The site on the C-type lysozyme inhibitor domain-containing protein from Vibrio nereis posed a problem of mixed chemistry. Its strands and loops set small nonpolar patches among acidic and basic side chains, so a binder had to cover the patches while accommodating the charges.

Target: MNSKWLTVGALASFVVGCAQSQHKTEYLTYHCEAEKSFEVAYFPEKESAILRVSGQPYPLIQVPSGSGARYILDDKTTAENAITLYTKGNEARLELEQSVYKNCKTD

Starting binder, a 117-residue nanobody: EVQLVESGGGLVQPGGSLRLSCVGSGRTLRTNPVGWYRQAPGQEPEFLARIYGRRITNYADSVKGRFTISRDLAKSTVYLQMDYLKPEDTAVYYCNAFDEGRFGEAWGQGTQVTVSS

Structure prediction before any mutation:
């Protein structure tokens, strides 16, 4: 391999570096019954997520589940209301306070 | 598949107390959220209380202070203690949990509570 191709290798490295700009949080939007919606950003390697409902963020942690995935409010937060998020494929169910968001789907 | 069975309903005088039980199959009722609802004839179902994990609870304003939800992790059982019962508490009482395997609601068949002299 001759040294003239080092500049081409730098170009490929910059393409990979541009991909790093995509580490920004990506939210999936779920659309539910009764025109309700919420957004979730998943962090699989951390077994966590951030839920956003009406712009309010809630940190979630993944817990053992028999099927699909189950997330609960991070115990470190002192939120007044309990939260449970269930997901399976593109489907979700959110239990937030006294409310249940049913039959939620994302693209 | 989650199966739920309510029990403990009956006839009670105003001011009395009842404790309802919700027994679940498998381990679903150990830590999964469980809710209690009631429905009187001709009425929409009404949320009463929900328990998350071991001790986090949420109550409807209409029953706060009179009703207490709790669970026994070893028995996979959730309880609704109902104190100071009134005639307007007359209804069929249901427990509810989400069945993660079916990805759908699981309901018991209900237990009748009648508050009358």
């Amino acid at each position: 391999m001759n040294s003239k191709w080092l500049t081409v290798g730098a170009l490929a490295s910059f393409v990979v570096g541009c991909a790093q700009s995509q580490h920004k949080t990506e939210y999936l939007t779920y659309h539910c019954e009764a025109e309700k919606s919420f957004e979730v950003a998943y962090f699989p390697e951390k077994e966590s997520a951030i839920l956003r409902v009406s712009g309010q963020p809630y940190p979630l942690i993944q817990v053992p589940s028999g099927s699909g995935a189950r997330y609960i409010l991070d115990d470190k937060t002192t939120a007044e209301n309990a939260i449970t998020l269930y997901t399976k494929g593109n489907e979700a169910r959110l239990e937030l306070e006294q409310s249940v968001y049913k039959n939620c789907k994302t693209d | 598949e989650v199966q739920l069975v309510e029990s403990g309903g009956g006839l009670v005088q105003p001011g009395g107390s009842l404790r309802l039980s919700c027994v679940g199959s498998g381990r679903t009722l150990r830590t999964n959220p469980v809710g209690w609802y009631r429905q009187a004839p001709g009425q929409e179902p009404e949320f009463l209380a929900r328990i998350y994990g071991r001790r986090i609870t949420n109550y409807a304003d209409s029953v706060k202070g009179r009703f207490t939800i709790s669970r026994d992790l070893a028995k996979s059982t959730v309880y609704l203690q109902m104190d100071y019962l009134k005639p307007e508490d007359t209804a069929v009482y249901y427990c509810n949990a989400f069945d993660e395997g079916r990805f759908g609601e699981a309901w018991g068949q209900g237990t009748q509570v009648t508050v009358s002299s």

All structures and outcomes were computed, and none was confirmed by experiment. Numbering runs sequentially along each chain, without an antibody scheme. Each trial mutated the current lead, initially the starting binder.

In trial 1, the CDR2 and CDR3 mutations Y52F+F103G weakened predicted binding. Binder Tyr52 had touched target Ala82 and hydrogen-bonded to the Glu97 backbone, while binder Phe103 had rested against target Tyr86, Thr87, Lys88, Glu91 and Ala92. The nanobody shifted, placing its Phe52 against target Tyr58, Pro59, Leu73 and Asp75 and leaving its Gly103 without a consistent partner.

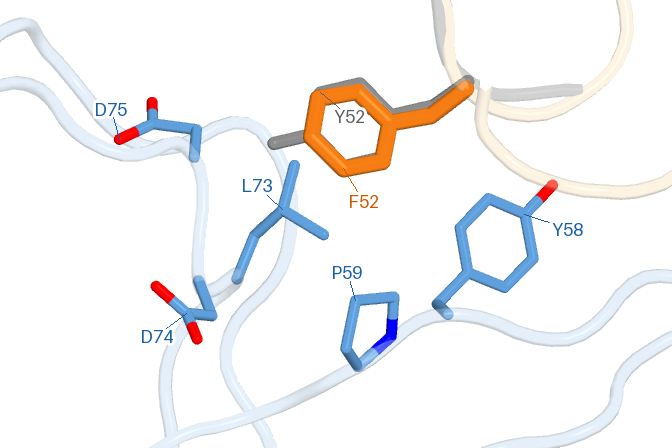
Y52F near target Tyr58, Pro59, Leu73 and Asp75, with the old binder overlaid on the new pose (old side chain gray, new orange, target residues blue). Only one of the repeated predictions is pictured each time, with dashes for its possible hydrogen bonds; the text follows the consensus of the predictions, so the two can differ.

The predicted effect of Y52F+F103S in trial 2 was negative. Binder Phe52 moved to the same patch, and Ser103 found no lasting contact. Both trials removed a hydroxyl and an aromatic ring together, so neither loss could be blamed alone.

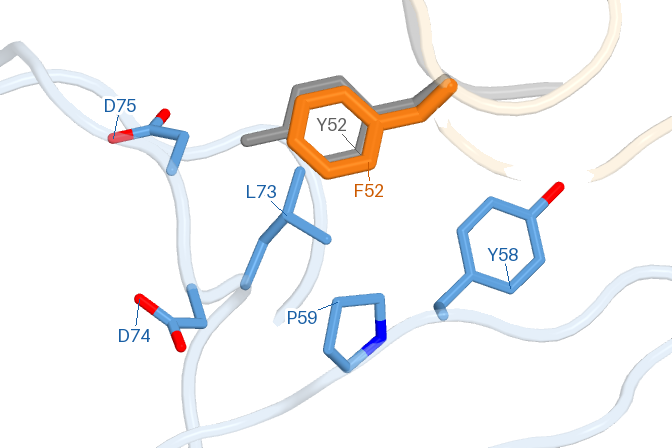
Y52F near target Tyr58, Pro59, Leu73 and Asp75, with the old binder overlaid on the new pose.

Given F98D in trial 3, the nanobody was expected to bind far worse. Its Phe98, in CDR3, had lain against target Tyr86 and Arg93, and the variant had no reliable placement. A short carboxylate probably could not replace the ring's broad surface, even beside an arginine.

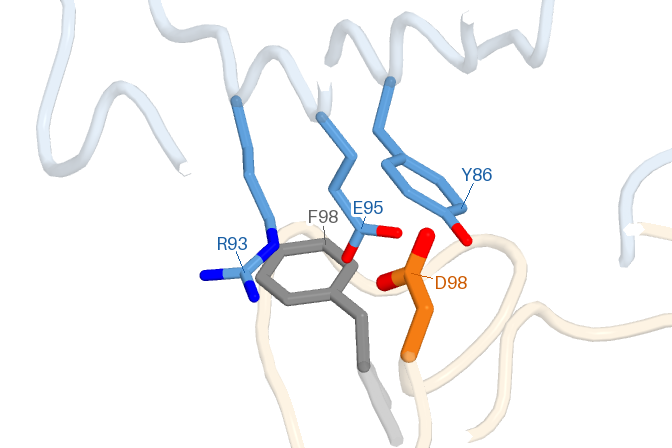
F98D overlaid on the earlier pose, near target Tyr86, Arg93 and Glu95.

In trial 4, the Y59H variant's modelled grip was about as tight as before, and the mutation was not kept. Binder Tyr59, in CDR2, had hydrogen-bonded through its backbone to target Gln98, which histidine only grazed. A new hydrogen bond from binder Tyr52 to the target Ala82 backbone may have compensated.

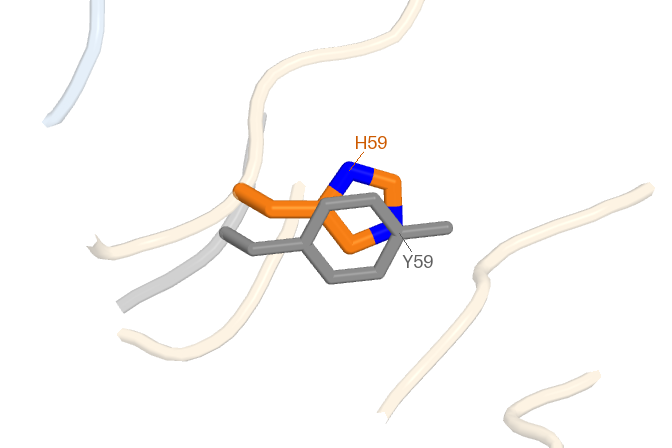
Y59H, with no target residue close enough to draw.

In trial 5, the CDR3 pair E100Y+F103W reduced predicted binding. Binder Glu100 had hydrogen-bonded to target Ser65 and leaned on Tyr86. In a changed pose, binder Tyr100 met target Ile50, Pro57 and Pro59, and binder Trp103 met target Phe43, Lys46, Ser48 and Ile50. The added bulk may have suited the original site poorly.

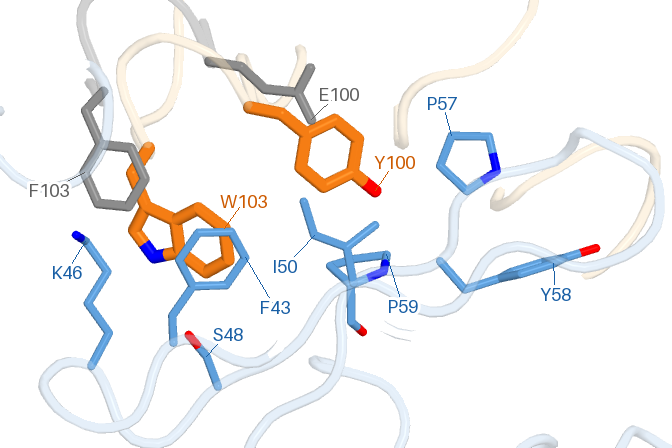
E100Y+F103W near target Phe43, Ile50, Pro57 and Pro59, with the old binder overlaid on the new pose.

The computed effect of P33S+F103Y in trial 6 was strongly negative. Binder Pro33, in CDR1, had sat against target Thr84 and Glu95, and no dependable pose remained. Serine may have loosened that loop, or the hydroxyl added at binder position 103 may have crowded its site.

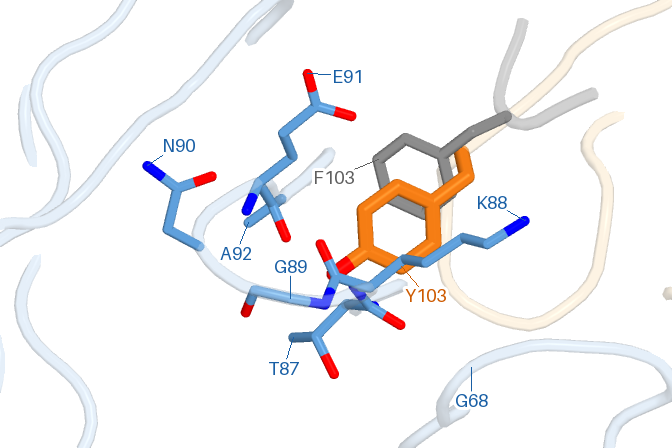
F103Y overlaid on the earlier pose, near target Thr87, Lys88, Glu91 and Ala92.

With F98L in trial 7, the nanobody was predicted to bind much worse. Leucine kept the position nonpolar, yet the binder no longer settled convincingly. Together with F98D, this suggested that target Tyr86 and Arg93 favored a flat aromatic face over hydrophobicity alone.

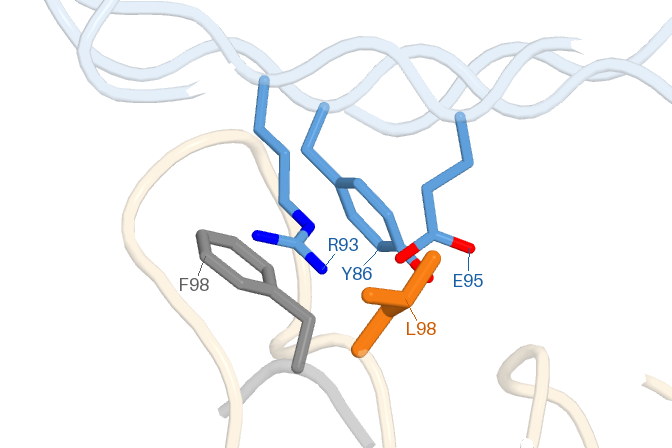
F98L overlaid on the earlier pose, near target Tyr86, Arg93 and Glu95.

In trial 8, the E100Q variant's predicted hold was looser. Binder Gln100 preserved the contacts with target Ser65 and Tyr86 and added a hydrogen bond to the Ser67 backbone. The contacts did not explain the decline, though the lost negative charge might.

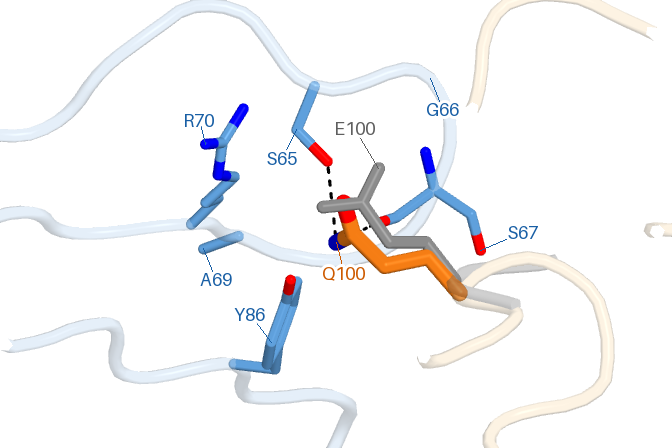
E100Q beside target Ser65, Ser67, Arg70 and Tyr86.

In trial 9, the CDR1 and CDR3 mutations P33Y+F103Q sharply weakened modelled binding. No trustworthy pose emerged. A bulky ring had replaced the compact proline beside target Thr84, and a polar amide had replaced the ring beside target Tyr86; either could have been responsible.

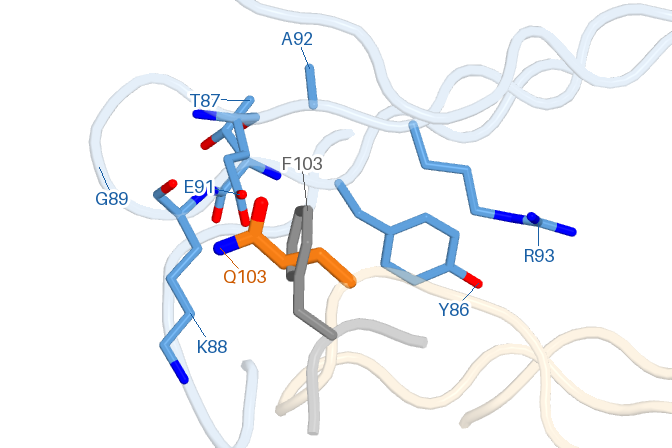
F103Q overlaid on the earlier pose, near target Tyr86, Lys88, Glu91 and Ala92.

The expected effect of E100S on binding in trial 10 was strongly negative, and the binder's placement became uncertain. Serine lacked glutamate's charge and also the length that glutamine had preserved, suggesting that reach toward target Ser65 and Tyr86 mattered too.

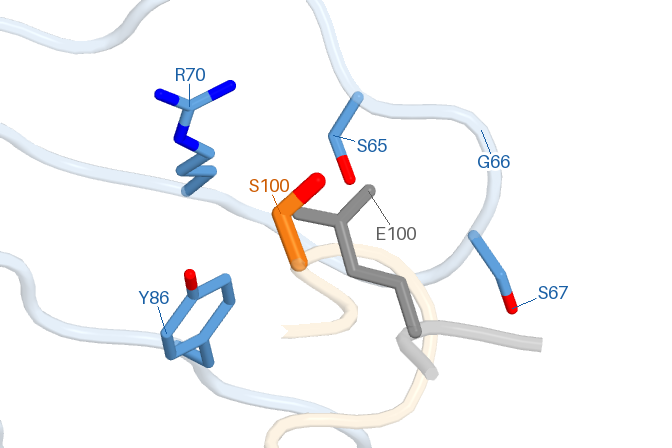
E100S overlaid on the earlier pose, near target Ser65, Arg70 and Tyr86.

Given R50F+G101K in trial 11, the nanobody was expected to bind far worse. Its Arg50, in CDR2, had brushed target Glu95, Glu97, Gln98 and Val100, and its Gly101 backbone had hydrogen-bonded to target Lys88. The variant could not be placed reliably. Removing a positive charge near acids and adding one near a lysine were both plausible causes.

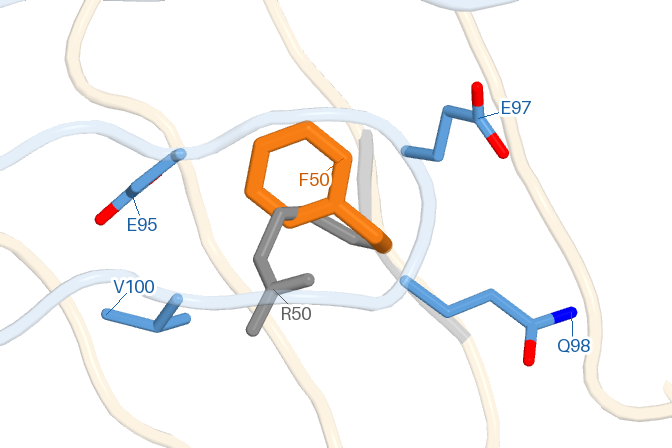
R50F overlaid on the earlier pose, near target Glu95, Glu97, Gln98 and Val100.

In trial 12, the F98G+E105S variant's computed grip was looser. Binder Phe98 and Glu105 had both pressed against target Arg93, the glutamate also forming a salt bridge. The pose changed and neither replacement kept a stable contact, consistent with that arginine serving as an anchor.

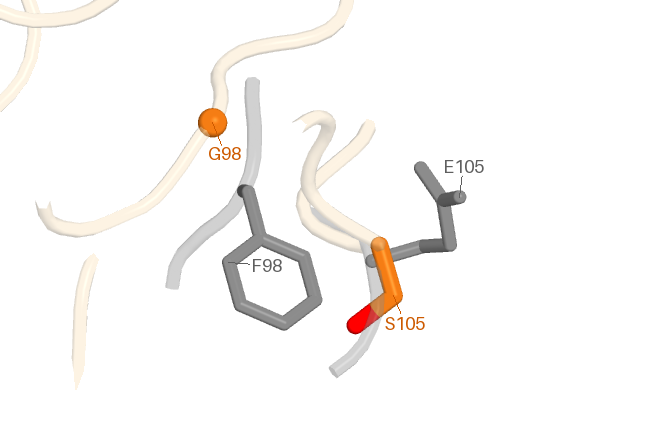
F98G+E105S, with the old binder overlaid on the new pose and no target residue close enough to draw.

In trial 13, the CDR2 pair Y52H+G53Y strengthened predicted binding and became the current lead. Binder His52 stayed against target Ala82 but lacked the bond to the Glu97 backbone. Where glycine had made no steady contact, binder Tyr53 reached target Val63 and Ile72. Elsewhere, binder Asn58 gained a hydrogen bond to target Glu97, and binder Glu100 lost its bond to target Ser65. Covering the nonpolar patch plausibly helped, although the two mutations were not separated here.

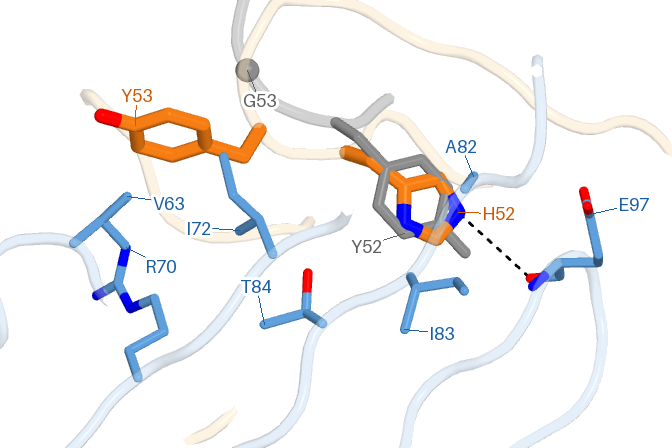
Y52H+G53Y beside target Val63, Ile72, Ala82 and Glu97.

The predicted effect of G101D in trial 14 was roughly neutral, and it was not carried forward. Binder Asp101 kept the backbone bond to target Lys88 and added hydrogen bonds to Ser67, while binder Glu100 gained bonds to target Gly66 and Ser67. These may only have repaid the cost of stripping water from polar groups.

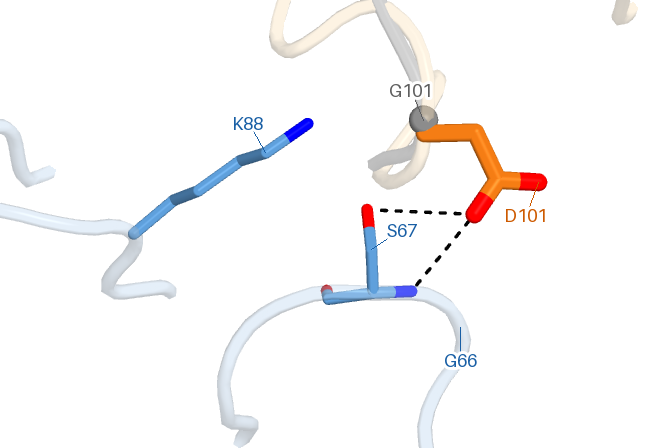
G101D beside target Gly66, Ser67 and Lys88.

With N58R in trial 15, the nanobody was expected to bind better, and this variant became the current lead. Its Asn58, in CDR2, had contacted only target Glu97. Arginine formed a salt bridge there, lay against target Ala82 and hydrogen-bonded to the Glu80 backbone. A long, positive side chain apparently suited this acidic region.

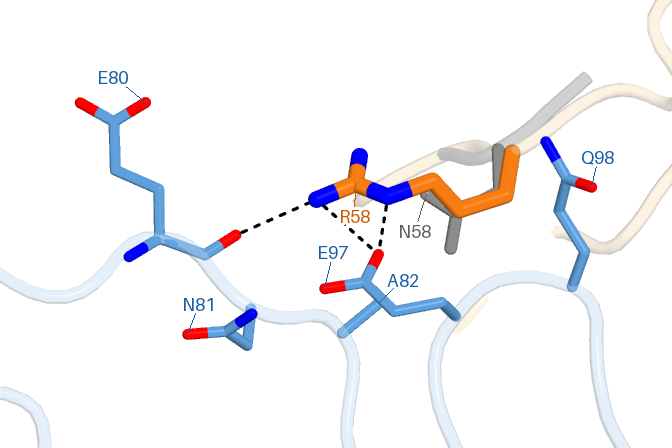
N58R beside target Glu80, Ala82 and Glu97.

In trial 16, the H52Y variant's modelled grip was tighter, and the reversion was kept. Binder His52 had by then regained the bond to the target Glu97 backbone. Tyrosine retained that bond and the Ala82 contact, adding contacts with target Ile83 and Glu95 and a hydrogen bond to the Leu96 backbone. Its greater reach seemed to outweigh losses elsewhere: binder Arg50's bond to the target Gln98 backbone, and the packing of binder Tyr53 and Arg54 against target Val63 and Asp75, respectively.

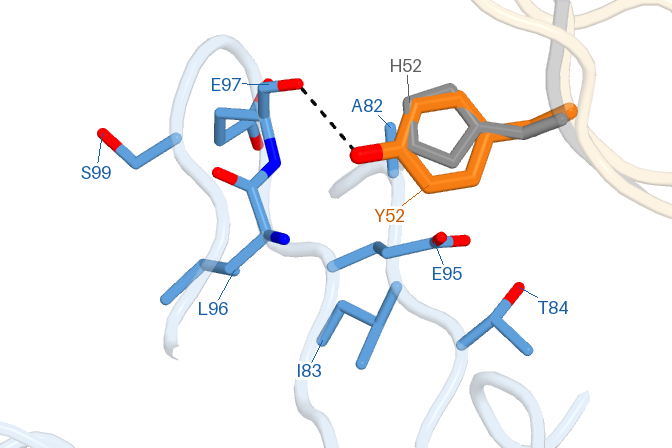
H52Y beside target Ala82, Ile83, Glu95, Leu96 and Glu97.

In trial 17, the CDR2 and CDR3 mutations Y59R+E105A weakened predicted binding. Binder Arg59 preserved the backbone bond to target Gln98. Binder Glu105 had formed salt bridges with target Arg93 and Lys102, whereas alanine scarcely reached Arg93. The lost charge pairing was the likelier cause, though it was not tested alone.

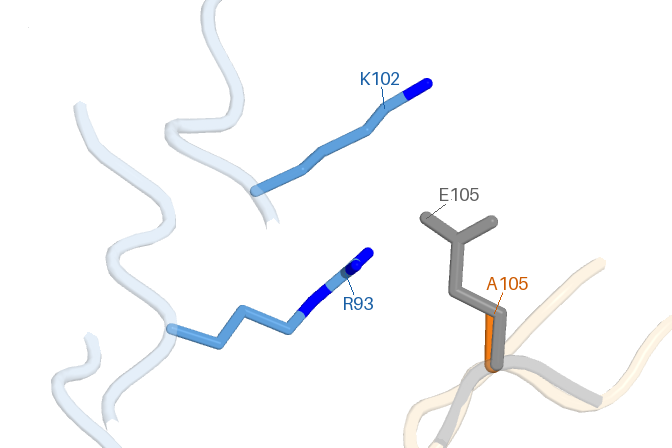
E105A beside target Arg93 and Lys102.

The best design came from trial 16 and differed from the start by G53Y+N58R. It was predicted to bind far better than the starting nanobody, with a confidently modelled interface.

Final binder: EVQLVESGGGLVQPGGSLRLSCVGSGRTLRTNPVGWYRQAPGQEPEFLARIYYRRITRYADSVKGRFTISRDLAKSTVYLQMDYLKPEDTAVYYCNAFDEGRFGEAWGQGTQVTVSS

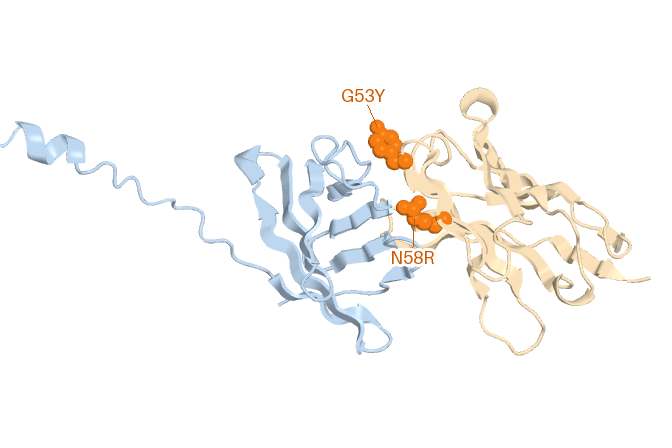
The final complex, with the target pale blue, the binder pale orange and the G53Y+N58R side chains as orange spheres.

In CDR3, the predictions favored phenylalanine at binder position 98, against target Tyr86 and Arg93, and at 103, although that position was only mutated alongside others. They also favored long acidic side chains: in the final model, binder Glu100 paired with target Arg70, and binder Glu105 with target Arg93 and Lys102. In CDR2, they favored Tyr52 for bonding to the target backbone, Tyr53 for covering target Ile72, and Arg58 for pairing with target Glu97.

The predictions argued against removing the CDR3 rings or neutralizing those acids. Binder Pro33 and Arg50 also looked safer left alone, on the weaker evidence of paired mutations. Extra hydrogen bonds around target Ser67 brought no predicted gain; the improvements came from extending CDR2's contacts while leaving the CDR3 sequence intact.